# Mutating an antibody Fv against caspase-10

The target is a segment of caspase-10 (isoform X2, from Amniota), an initiator caspase of apoptosis. The site spans helices and loops, where acidic side chains lie beside aromatic and aliphatic ones.

Target sequence: MSSRNQSWIFGPEDNGREKLRRRLLSIDSNLGDLEVQKLKFLCRDFVPHKKLEKASSALDIFDHLINEELLSEEDTFLLAELLYIMKQNSLLRHLGYTKEQVKGLLPTRKQVSPFRL

Starting Fv: VH: DVQLQESGPSLVKPSQTLSLTCSVTGDSRKVRRLSWIRKFPGNRLEYMGFVTKSGVTLYNPSLKSRISITRDTSKNQYYLDLNSVTTEDTATYYCANGLLDYWGQGTLVTVSA VL: DIVLTQSPATLSVTPGNSVSLSCRASQSIFNNLHWYQQKSHESPRLLIKYASESVSGIPSRFSGSGSGTDFTLSINSVETEDFGMYFCQQRIGLLSTFGGGTKLEIK

All structures and outcomes here come from computational prediction, and none has been measured in a laboratory. Binder residues are marked HC (heavy chain) or LC (light chain), and unmarked residues belong to the target. Numbering is sequential along each chain. Each variant is compared with the parent sequence, the best design up to that point.

## LC L94N

LC L94, in CDR-L3, rests against the target's L70. With asparagine here, the variant ranks far lower and is dropped. The Fv can no longer be placed reliably, probably because a polar amide is a poor partner for a leucine side chain.

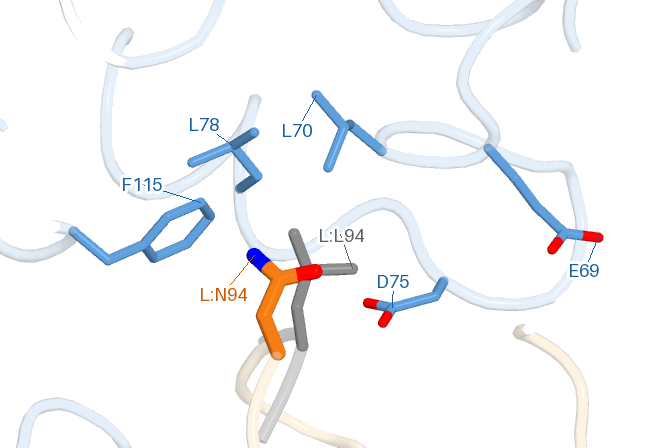
LC L94N overlaid on the parent's pose near E69, L70, L78 and F115, with the old side chain gray, the new one orange and target residues blue. These views use one predicted model apiece and draw its polar contacts as dashes; some don't hold up in repeat predictions, and the text doesn't count them.

## HC D101A

HC D101, in CDR-H3, makes no lasting contact with the target. Alanine gives a better predicted binder and enters the parent sequence. It makes no steady contact either, but HC R32 now meets N67 and LC D1 forms a backbone hydrogen bond with T108. Removing a negative charge may suit this acidic site.

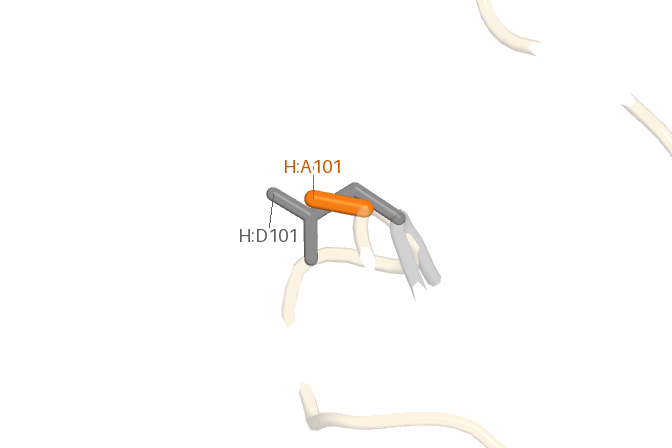
HC D101A, with no target residue near enough to show.

## HC G98N

The backbone of HC G98, in CDR-H3, hydrogen-bonds to E69. Asparagine is predicted to destabilize the complex greatly, so glycine stays. No dependable binding geometry emerges, which suggests that the loop has trouble accommodating an amide side chain beside E69.

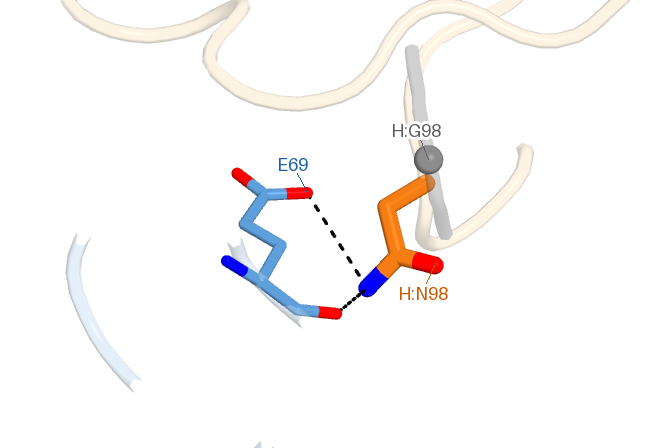
HC G98N beside target E69.

## HC K53P

HC K53, in CDR-H2, only grazes E68. The proline variant ranks higher and is carried forward. Its ring lies against E68, the HC R33 backbone gains a hydrogen bond to E69, and HC R32 no longer sits near the like-charged R17. The two contacts gained with HC D101A disappear. Proline may hold the loop in a shape that fits E68.

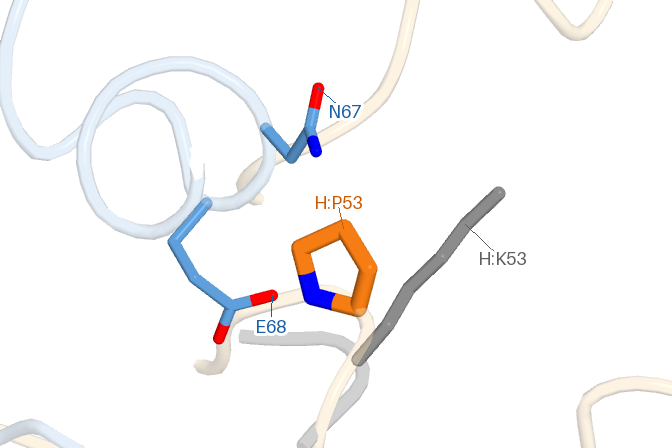
HC K53P with target N67 and E68.

## HC V56A

HC V56, also in CDR-H2, contacts the rings of F46 and F115. Trimming it to alanine is predicted to stabilize the complex, and the mutation is kept. Alanine retains only F46, while LC L94 reaches L78 and LC Y50 loses its hydrogen bond to the E74 backbone. A smaller side chain may let the Fv settle more comfortably.

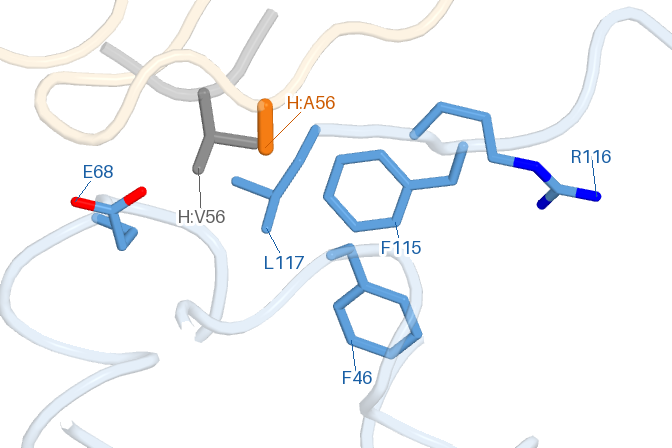
HC V56A among target F46, E68, F115, R116 and L117.

## HC R33N

HC R33, in CDR-H1, lies against E69 and shares hydrogen bonds with it that involve both backbones. Asparagine makes a much poorer predicted binder and is discarded. The Fv's placement becomes uncertain. A short, neutral side chain probably cannot replace arginine's reach and positive charge at this acidic patch.

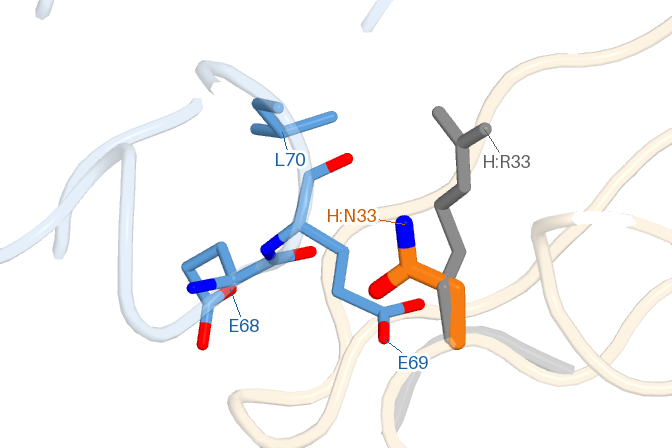
HC R33N overlaid on the parent's pose, with target E68, E69 and L70.

## LC G93Q

LC G93, in CDR-L3, lightly brushes F77. Glutamine leaves the ranking about level and is not adopted. It contacts L105 and hydrogen-bonds to that residue's backbone, but LC Q27 loses its own contact with L105, so gain and loss may cancel.

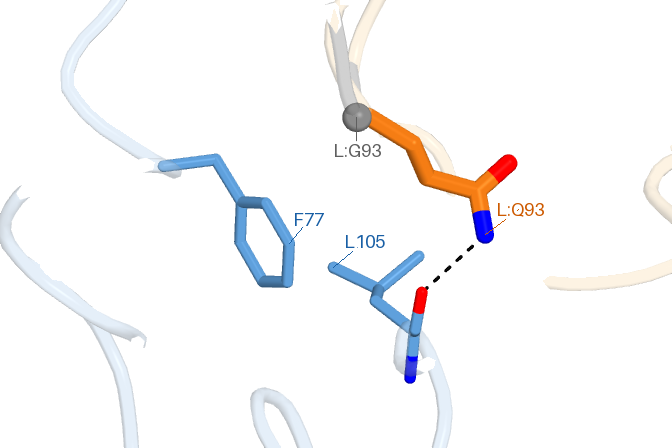
LC G93Q near target F77 and L105.

## HC P53K

This mutation restores lysine where HC P53 leans on E68. The variant ranks lower, and proline remains. Lysine again hardly reaches E68, and the backbone hydrogen bond from HC R33 to E69 is lost. New contacts from HC R32 and HC L99 do not compensate, supporting the idea that proline usefully shapes the loop.

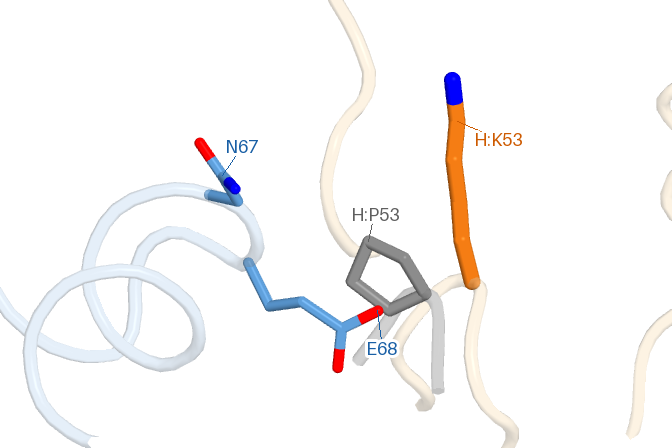
HC P53K next to target N67 and E68.

## LC S52T

LC S52, in CDR-L2, has no consistent target partner. The threonine variant ranks about the same, leaving the parent sequence unchanged. Threonine also finds no partner, which may explain the tolerance. HC Y59 and HC P61 pick up contacts with S113 without evident benefit.

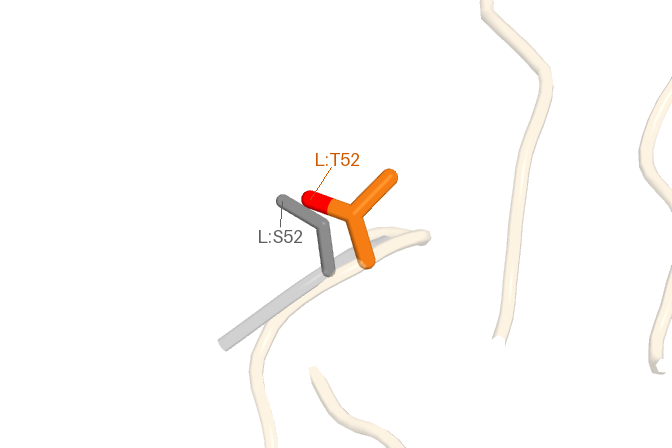
LC S52T, with no target residue within drawing range.

## HC T52K + HC T57R + LC Y50G

In CDR-H2, HC T52 hydrogen-bonds to E68 and touches L70, while HC T57 bonds to the R116 backbone. LC Y50, in CDR-L2, lies against E74 and D75 and hydrogen-bonds to the latter. Together the mutations are predicted to destabilize the complex severely, and none is kept. No reliable arrangement is found. Long side chains may crowd the threonine sites while glycine removes a contact surface, but these effects cannot be separated.

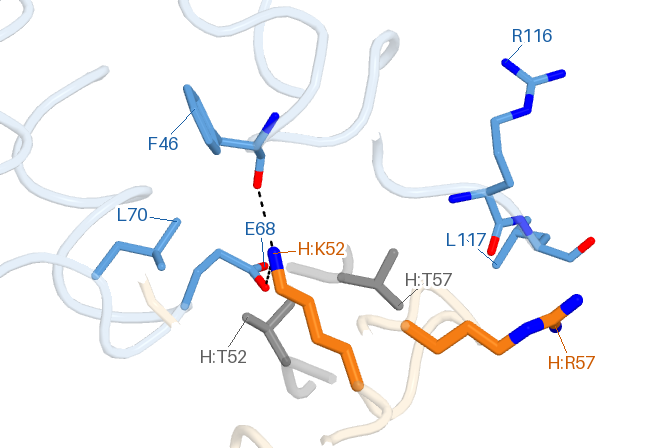
HC T52K + HC T57R with target F46, E68, L70, R116 and L117.

## LC F30E

LC F30, in CDR-L1, presses against Y97 and Q101. Glutamate ranks far lower and is set aside. It touches and hydrogen-bonds to Q101 but loses Y97. The new bond apparently cannot replace aromatic packing, and added negative charge may also hurt.

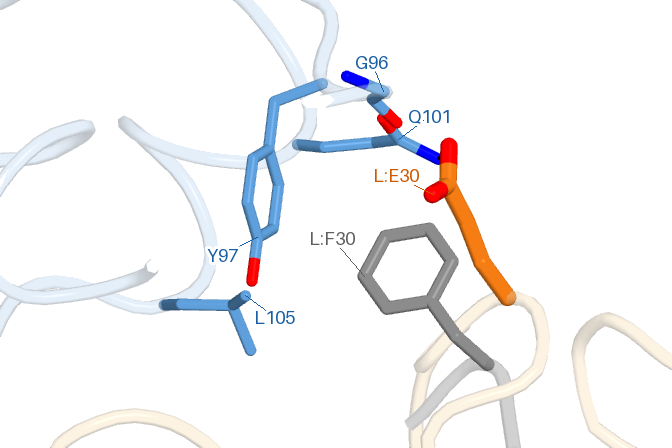
LC F30E facing target G96, Y97, Q101 and L105.

## LC Y50K

Lysine replaces LC Y50, which contacts E74 and hydrogen-bonds to D75. Predicted binding is essentially unchanged, so tyrosine stays. Lysine touches only E74, with which LC K49 and LC R91 now form salt bridges. These may offset the loss of the D75 interactions and of the contact between LC L94 and L70.

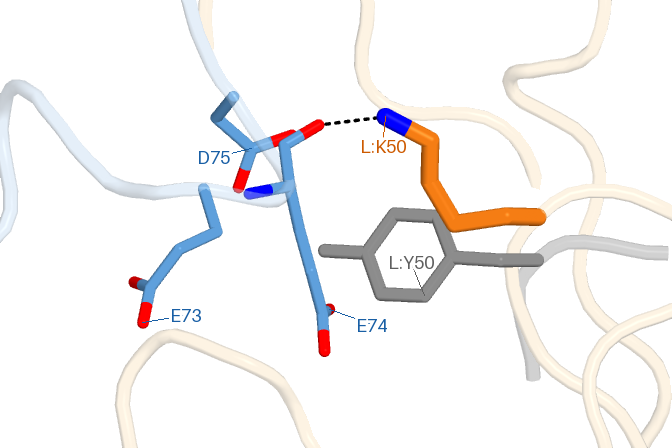
LC Y50K beside target E73, E74 and D75.

## HC P53Y + HC G98A + LC S28T

HC P53 sits against E68, whereas HC G98 merely skims E69 and LC S28, in CDR-L1, skims L105. The variant ranks roughly level with the parent sequence and is not retained. Tyrosine and threonine make only marginal contact, but alanine packs against E69. HC R32 gains a salt bridge to E68, while HC F50 loses F115 and HC T57 loses a backbone bond to R116. Opposing effects may be hidden in the combination.

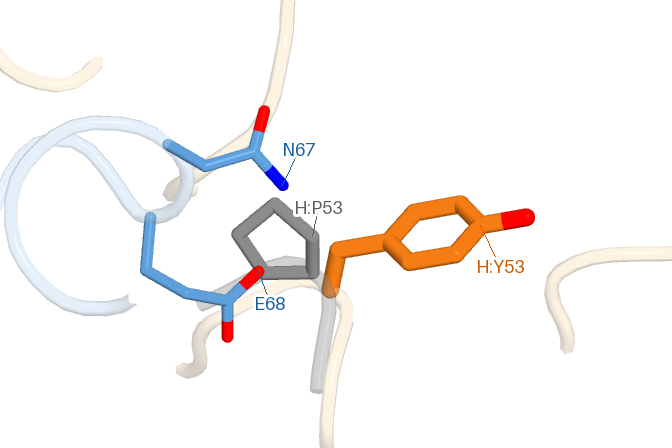
HC P53Y with target N67 and E68.

## HC A56L + HC L58Y + HC G98K

HC A56 touches F46, its CDR-H2 neighbor HC L58 covers P114 and F115, and HC G98 just reaches E69. This combination is a far poorer predicted binder and is dropped. Leucine adds P114, and lysine forms a salt bridge with D75, but tyrosine leaves P114 and F115. The Fv shifts, losing further contacts with F115, R116 and L70. The combined bulk probably displaces it, though no single mutation can be blamed.

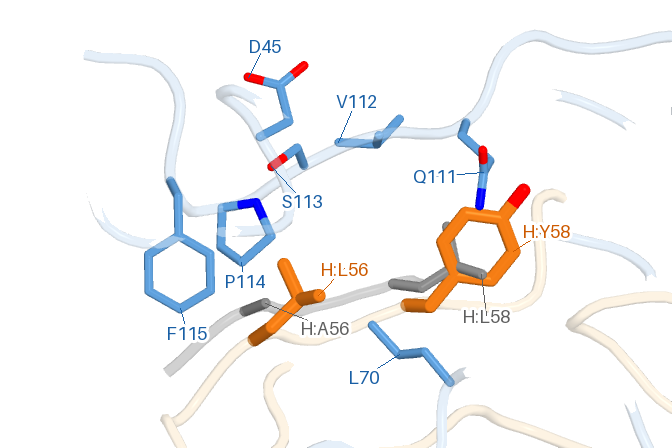
HC A56L + HC L58Y near target L70, Q111, V112, P114 and F115.

## HC L99Q + LC N31K + LC G93R

HC L99, in CDR-H3, makes glancing contact with E69 and D75, as LC G93 does with F77. LC N31, in CDR-L1, has no steady partner. The variant ranks higher and becomes the parent sequence. Glutamine hydrogen-bonds to E69, arginine lies against F77 and bonds to the L105 backbone, and lysine stays unengaged. Meanwhile LC L94 loses L70, and HC K64 approaches the like-charged R116. Better polar matching and extra positive charge may help, but the credit belongs to the set.

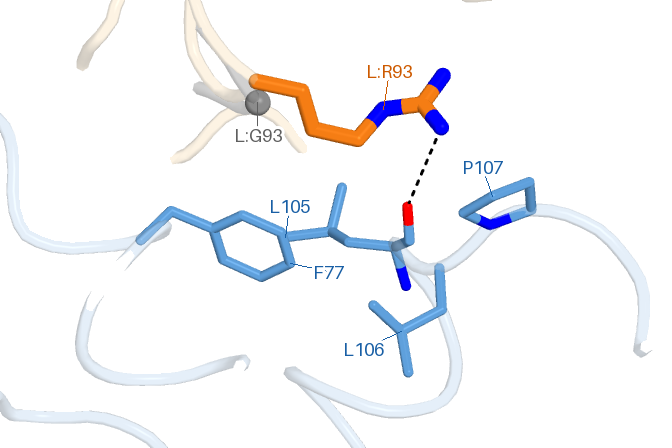
LC G93R with target F77, L105, L106 and P107.

## The resulting design

The best design overall carries HC K53P + HC V56A + HC L99Q + HC D101A + LC N31K + LC G93R. It ranks far above the start, and its interface is predicted with confidence.

Final Fv: VH: DVQLQESGPSLVKPSQTLSLTCSVTGDSRKVRRLSWIRKFPGNRLEYMGFVTPSGATLYNPSLKSRISITRDTSKNQYYLDLNSVTTEDTATYYCANGQLAYWGQGTLVTVSA VL: DIVLTQSPATLSVTPGNSVSLSCRASQSIFKNLHWYQQKSHESPRLLIKYASESVSGIPSRFSGSGSGTDFTLSINSVETEDFGMYFCQQRIRLLSTFGGGTKLEIK

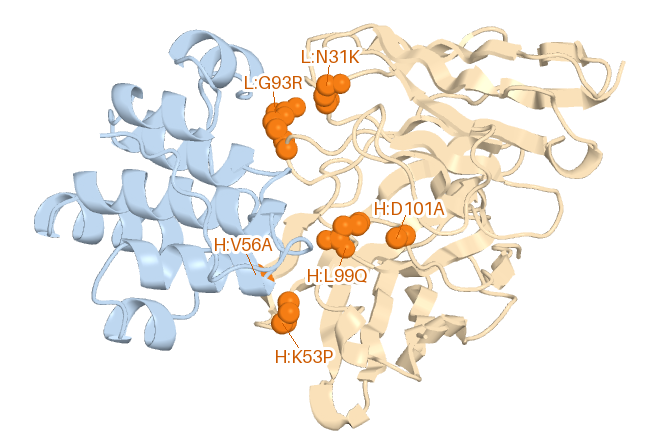
The whole final complex, with the target pale blue, the binder pale orange and side chains that differ from the start as orange spheres.

## What this target wants from a binder

The predictions favor hydrogen-bond donors around E68 and E69: small hydroxyl side chains at HC T52 and HC S54, arginine at HC R33 and, as part of a combination, glutamine at HC Q99. They also favor proline at HC 53 and alanine over aspartate at HC 101.

Hydrophobic contacts flank this acidic center. A small HC A56 suits F46, HC F50 and HC L58 cover F115, and the HC T57 backbone pairs with R116. On the other side, the modelled interface uses aromatic LC F30 against Y97, with LC I92 on L105 and LC R93 on F77. LC 50 accepts either tyrosine or lysine near E74.

The predictions argue against asparagine at HC 33, HC 98 or LC 94, glutamate at LC 30, and enlarging several CDR-H2 side chains at once. HC 98 appears safest when small. An added hydrogen bond or salt bridge does not reliably improve predicted binding, especially when existing packing is lost.